Nanobody design against a DUF4259 domain-containing protein

This site poses a problem of charge. Aspartates and glutamates crowd a mostly helical surface of a DUF4259 domain-containing protein from Cytophagales, and a binder must cover it while compensating for the water those carboxylates give up. All structures and outcomes here are computed predictions, with nothing measured in a laboratory.

Target sequence: MASSDKYTLETAPAERWLDEWRGLGNIGFVEGTLDELLSSTHPDARLCQEALAAAEIVAAANGKPSDGLEEEFLKKTDRFDEDDVEELLDKASSAIDIIMEDSELRDRWASRPDAEDWVAALRDLQNRLK

Starting nanobody: QVQLVESGGGLVQPGGSLRLSCAASGFKMIRFIFNWYRQVPGQGLEWVTSINRKGNARYADSVKGRFTVSRDNPKSTVSLQMNSLKPEDTGVYYCMAQRLRRGGYEHWGQGTQVTVSS

Co-folded model of the target and the binder:
Amino acid sequence: MASSDKYTLETAPAERWLDEWRGLGNIGFVEGTLDELLSSTHPDARLCQEALAAAEIVAAANGKPSDGLEEEFLKKTDRFDEDDVEELLDKASSAIDIIMEDSELRDRWASRPDAEDWVAALRDLQNRLK
Amino acid sequence: QVQLVESGGGLVQPGGSLRLSCAASGFKMIRFIFNWYRQVPGQGLEWVTSINRKGNARYADSVKGRFTVSRDNPKSTVSLQMNSLKPEDTGVYYCMAQRLRRGGYEHWGQGTQVTVSS
């Protein structure tokens, strides 16, 4: 198991989000999730984990997928034009900033002994959005 | 206030061609990505093609080389030229418009039937 996947892809909300996205595979669903996160005050953990899955899809479309992203989902990113992906990079990165700084998910991780692994996984994802 | 209407479907022999049209009234065309999806009998919706705001197109593997999507912004239309049609192309074809920057807003047409049969 890839070490960072358990924080961004292998959570129940992320898995349900991916199952829902599987149906249409459209870029608008990805952007809509990120927009919902960015418009939230202190977003809840469910929305944060959905937005992390959406950000992983953007990173994959940017040519930098997580090793743990199933090939089916990676292949669906071929539908996205490069220019449209480019417009989502800053949005996805900004969503991760909020998740790390001011979210229910950050609050849950702040007291855990493995919090540094979670932060490292989110920073790795953010690096793949560059 | 916005509306998508597909047309051009019909019955065609294998190897034949059809041209679908999607008339997009009430749209500022330059703000939208357009997609074609199809509902194949006994299966869910299948993505066929997308054309972005600059006119760059992407295609499903099953239709590459046979289908061509285009858009005519002044005429508010999107077209799908379907060549070398096969029985597995049979289905209801839907035009879908989505606006980047305000993601999650999808607009769907009612669909047009394509039947490829001898």

Numbering is sequential along each chain, with no antibody scheme applied. At the start, the binder's CDR2 faces the target's acidic stretch from D78 to E87, CDR3 lies along N26, E31 and D35, and framework residues reach L24, K75 and R79. Every swap is in the binder, and each step is compared with the current lead, the best design up to that point.

Step 1. R99S comes out behind in the prediction, so the starting design stays. Both arginine and serine at this CDR3 position only graze the target's E31, so the contacts do not explain the drop. Losing a positive charge near an acidic surface may contribute.

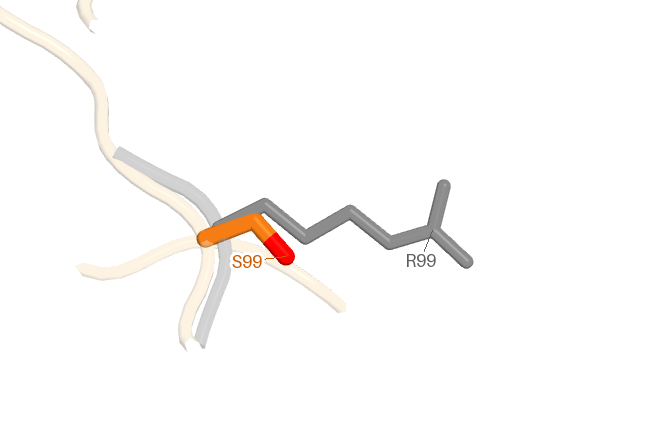
R99S, with the old side chain gray and the new one orange; target residues, blue in these close-ups, are too distant to appear here. These views use one predicted model apiece and draw its polar contacts as dashes; a bond that most other predictions lack is treated as absent in the text.

Step 2. A57P+R58K+R102L comes out ahead and becomes the current lead. In CDR2, position 57 makes no lasting contact either way, while K58 gives up arginine's hydrogen bond to the target's D78 backbone and rests against R79 and D81. In CDR3, L102 skims E31, where arginine skimmed E31 and D35. No single swap can take the credit.

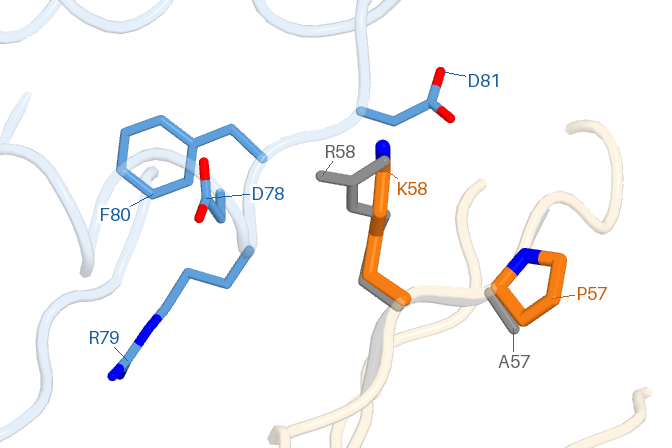
R58K and A57P beside target residues D78, R79, F80 and D81.

Step 3. K54I+R101G+G103N falls far behind, with no reliable binding mode predicted. In the current lead, K54 forms a salt bridge with the target's D83, R101 forms one with E87, and G103 lightly brushes the helix around G32. Removing both positive charges plausibly hurts, though the swaps are not separated here.

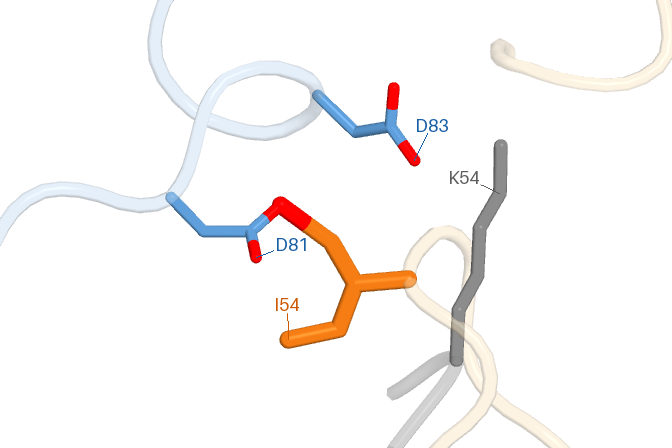
K54I near target residues D81 and D83.

Step 4. K54N alone also lands far behind and is dropped. The complex becomes too uncertain to read new contacts. Asparagine is polar but shorter than lysine and uncharged, so the result suggests that the charge pairing with the target's D83 matters.

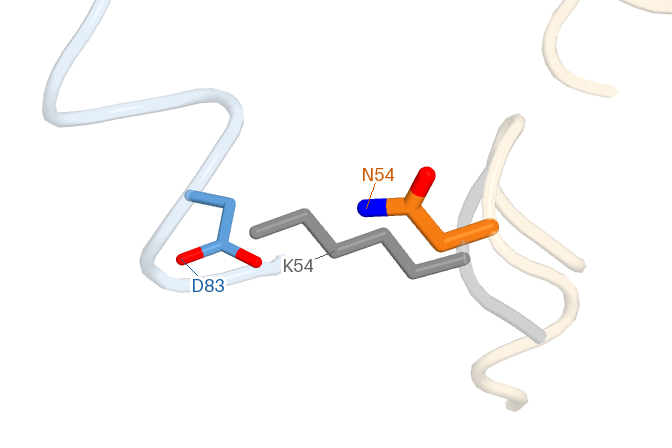
K54N next to the target's D83.

Step 5. N56G puts the design far behind, again without a dependable placement on the target. The binder's N56 only skirts D81 and D83 at this stage, so its contacts do not account for a loss this large. Glycine may loosen CDR2.

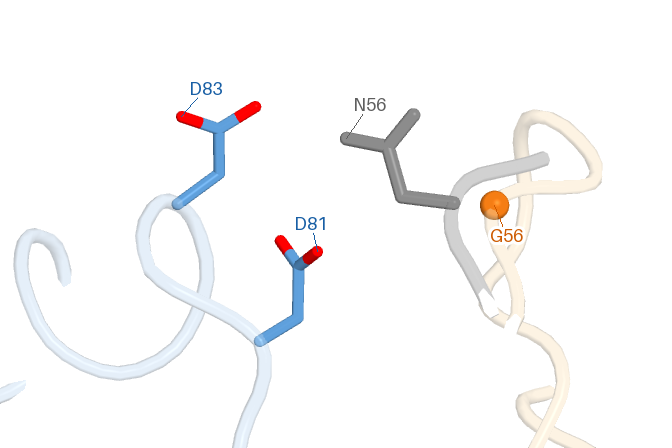
N56G with target residues D81 and D83.

Step 6. N52S comes out ahead in the prediction and is carried forward. Asparagine hydrogen-bonds to the target's D81 and sits against it, while serine keeps only the close contact. The binder's K54 also stops pressing against D83. The gain despite these losses suggests that a smaller neutral side chain fits this part of CDR2 better.

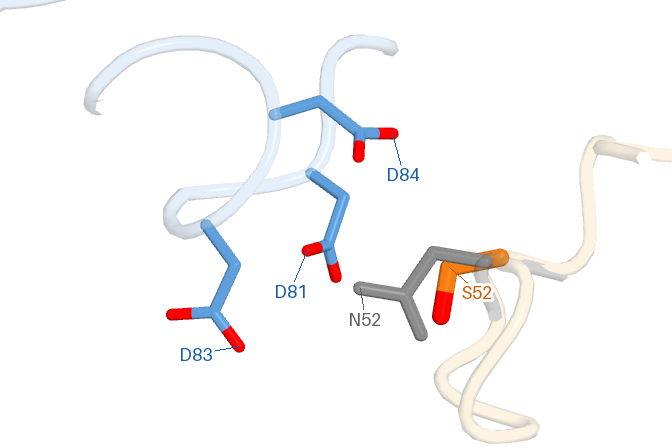
N52S among target residues D81, D83 and D84.

Step 7. With Q98E the design moves ahead again, and the swap joins the current lead. Glutamate keeps glutamine's hydrogen bond to the target's N26, nestles against that residue and adds a hydrogen bond to the G28 backbone. The binder's M96 now meets N26, and L100 reaches E87. An acid probably suits this spot because its partners are neutral hydrogen-bond donors.

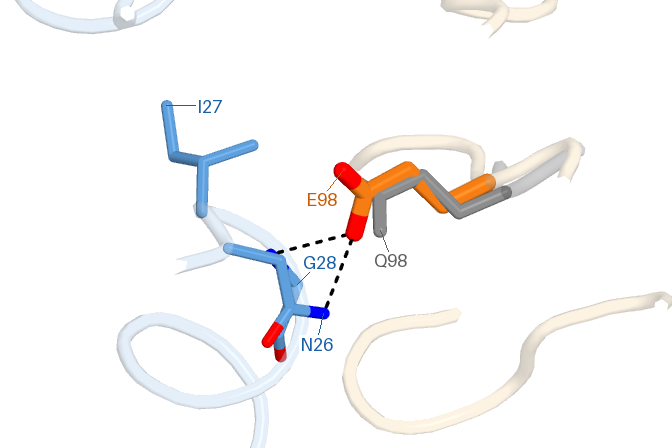
Q98E facing target residues N26, I27 and G28.

Step 8. S52D comes out far behind, and serine stays. Aspartate still lies against the target's D81, but now brings like charges together. The binder loses N56's hydrogen bond to D81 and K58's salt bridge with E82, both present in the current lead, along with L100's contact with E87. R101 gains a salt bridge with E87, but repulsion at D81 likely dominates.

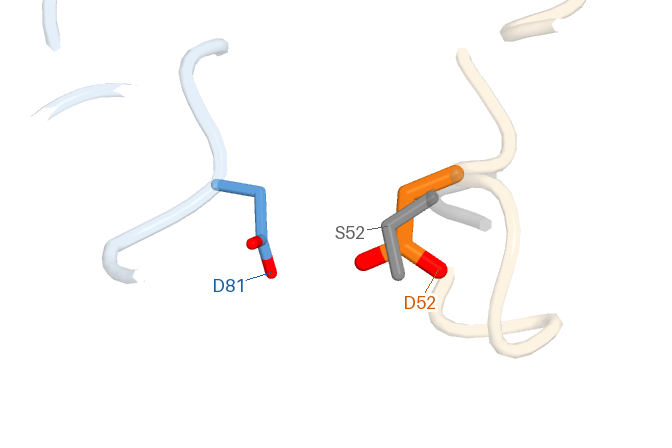
S52D beside the target's D81.

Step 9. K58L+E98G+L100Y trails by a wide margin, and no convincing complex emerges. The swaps remove the lysine paired with the target's E82 and the glutamate bonded to N26 and G28. They also put a bulky ring where leucine fits among I27, E31, D84 and E87. Any of these could be responsible.

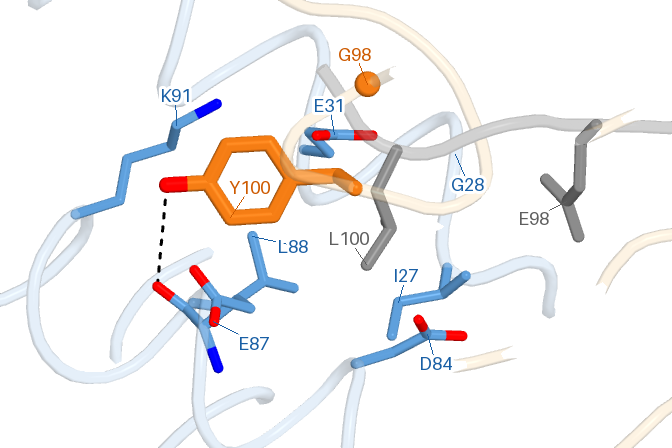
L100Y and E98G with nearby target residues, including I27, G28, E31, D84 and E87.

Step 10. The prediction places I33T+R53Q+G104T far behind. Position 33, in CDR1, has only glancing contact either way. Q53 loses arginine's salt bridges with the target's D84 and E87, T104 loses glycine's backbone hydrogen bond with G28, and L100 slips off E87. The lost charge is a plausible cause, but it is not tested alone.

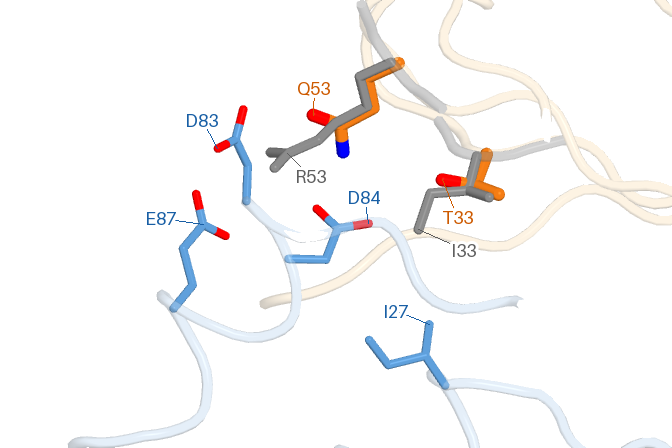
R53Q and I33T near target residues I27, D83, D84 and E87.

Step 11. E106R comes out about level, leaving the current lead in place. Glutamate's hydrogen bond to the target's N26 gives way to a faint brush of arginine against L24 and N26, and L100 loses contact with E87. Tolerance of a charge reversal suggests that this CDR3 position is secondary.

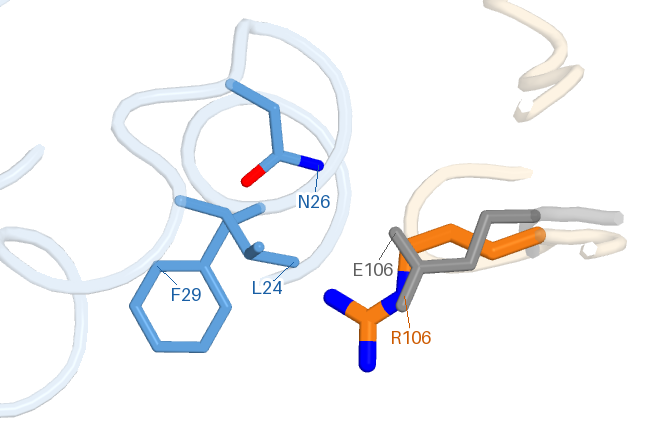
E106R near target residues L24, N26 and F29.

Step 12. G104P makes little difference and is not kept. Glycine's backbone hydrogen bond with the target's G28 disappears, and proline, which has no amide hydrogen, finds no stable contact. That bond appears dispensable, which points suspicion in step 10 toward the other swaps, though threonine may behave differently.

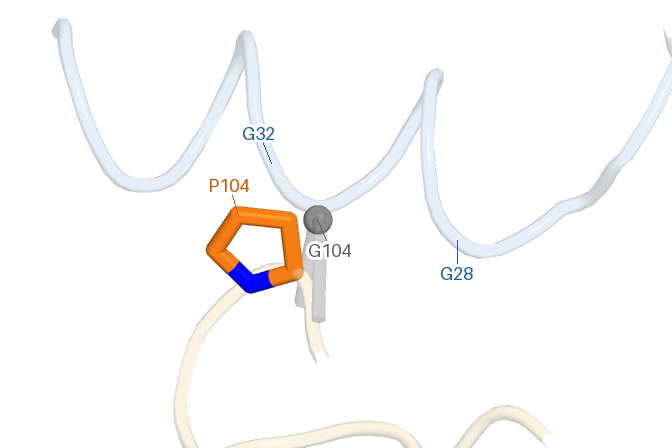
G104P beside target residues G28 and G32.

Step 13. K58F roughly ties with the current lead, so lysine remains. Phenylalanine gives up the salt bridge with the target's E82 but spreads across R79, F80 and D81. The binder's S52 gains a hydrogen bond to D81, while K54 and R101 gain salt bridges with D81 and E87, respectively. These gains may offset the lost charge pair.

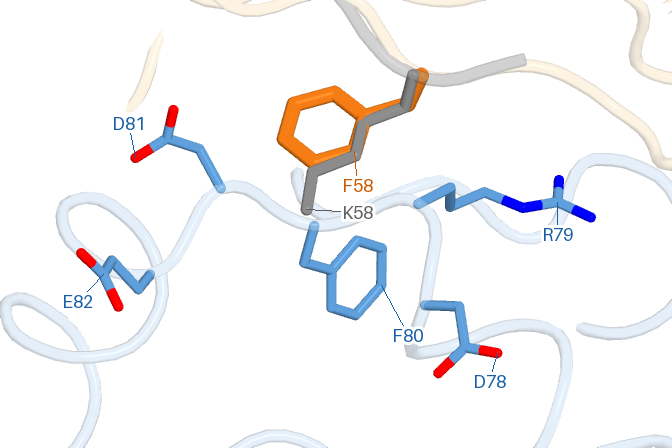
K58F along target residues D78 through E82.

Step 14. S52D+M96F+E98P ends up far behind, with no trustworthy predicted arrangement. It repeats the aspartate that is costly alone in step 8, enlarges the binder's M96 where it touches the target's N26, and removes E98's hydrogen bonds to N26 and G28. S52D could be enough to explain the drop, so little is learned about the others.

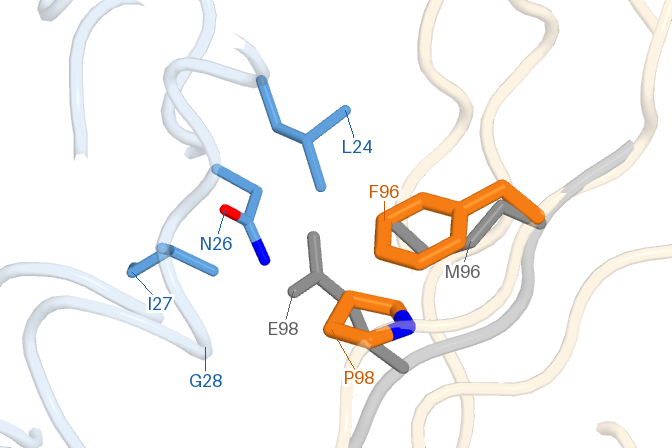
E98P and M96F, laid onto the earlier design's pose, near target residues L24, N26, I27 and G28.

Step 15. S50Q+S52Y+R101H also comes out far behind. Position 50 stays at the fringe of the target's R79. Y52 leans on F80 and D81 and hydrogen-bonds to the D81 backbone and D84, while H101 keeps the backbone bond to E31 and adds bonds to E31 and E87. However, the binder's R53 loses E87, N56 loses its bond to D81, and K58 loses E82. Tyrosine's bulk may displace CDR2, though the swaps cannot be separated.

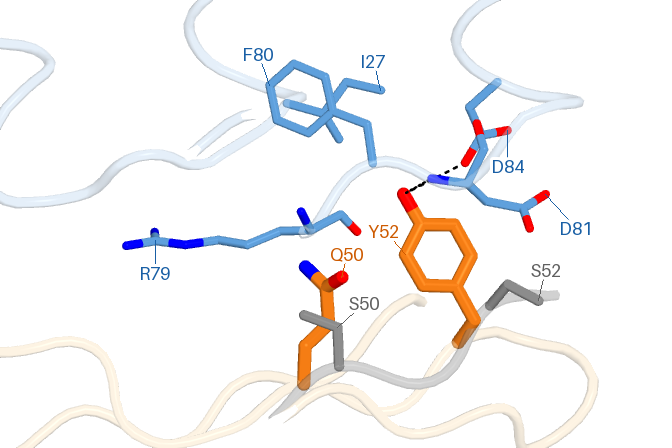
S52Y and S50Q with target residues I27, R79, F80, D81 and D84.

Step 16. G103R leaves the prediction about where it was and is not adopted. Glycine skims the target helix from G28 to D35, whereas arginine reaches out to hydrogen-bond with S39, and the binder's R101 gains a salt bridge with E87. There seems to be room for a long side chain, without a clear benefit.

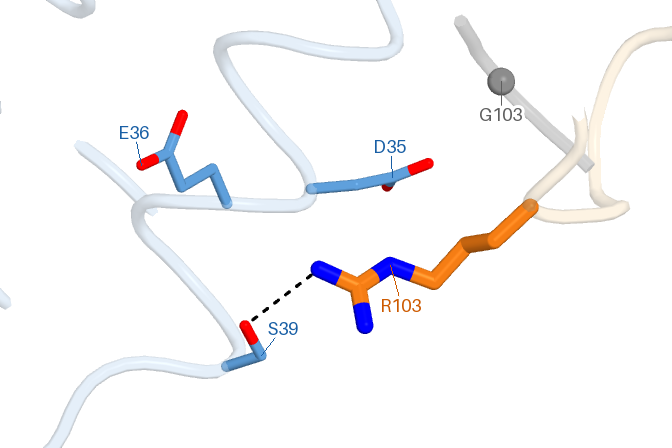
G103R near target residues D35, E36 and S39, with the old binder laid onto the new pose.

Step 17. S52I+R101Y+G103H finishes far behind, and its position on the target is unresolved. It replaces the small serine at the target's D81 with a branched hydrophobe, removes a positive charge near E31 and E87, and adds a ring beside G32. Crowding or lost charge could explain this, but neither is isolated.

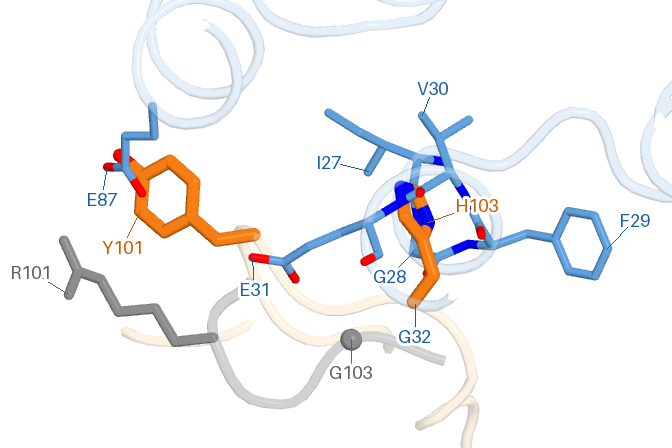
R101Y and G103H, laid onto the earlier design's pose, near target residues I27 through G32 and E87.

The best design overall comes from step 7 and carries N52S+A57P+R58K+Q98E+R102L. It stands far ahead of the start in the prediction, with a confidently modelled interface.

Final nanobody: QVQLVESGGGLVQPGGSLRLSCAASGFKMIRFIFNWYRQVPGQGLEWVTSISRKGNPKYADSVKGRFTVSRDNPKSTVSLQMNSLKPEDTGVYYCMAERLRLGGYEHWGQGTQVTVSS

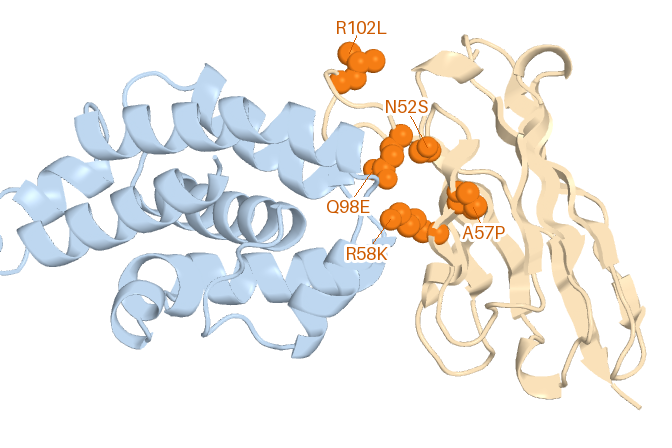
The whole final complex, with the target pale blue, the binder pale orange and the changed side chains as orange spheres.

The predictions favor a binder that meets the target's acidic stretch with positive side chains in CDR2: K54 for D83 and, on less direct evidence, R53 for D84 and E87. Beside D81, they favor a small neutral serine at binder position 52 and asparagine over glycine at 56. Position 58 accepts either lysine reaching E82 or phenylalanine lying across R79 and F80.

In CDR3, the predictions favor glutamate at 98, bonding to the target's N26 and G28 backbone, and arginine over serine at 99. L100 and R101 sit by E31, though neither is tested alone, while positions 103, 104 and 106 tolerate the single swaps tried. In the framework, Y37 and W108 cover the target's L24, W47 meets R79, and D61 pairs with K75; none of these is varied.

The clearest predicted hazards are an acid at binder position 52, losing the lysine at 54, and glycine at 56. Bulky residues at 52 are also suspect, although they appear only alongside other swaps.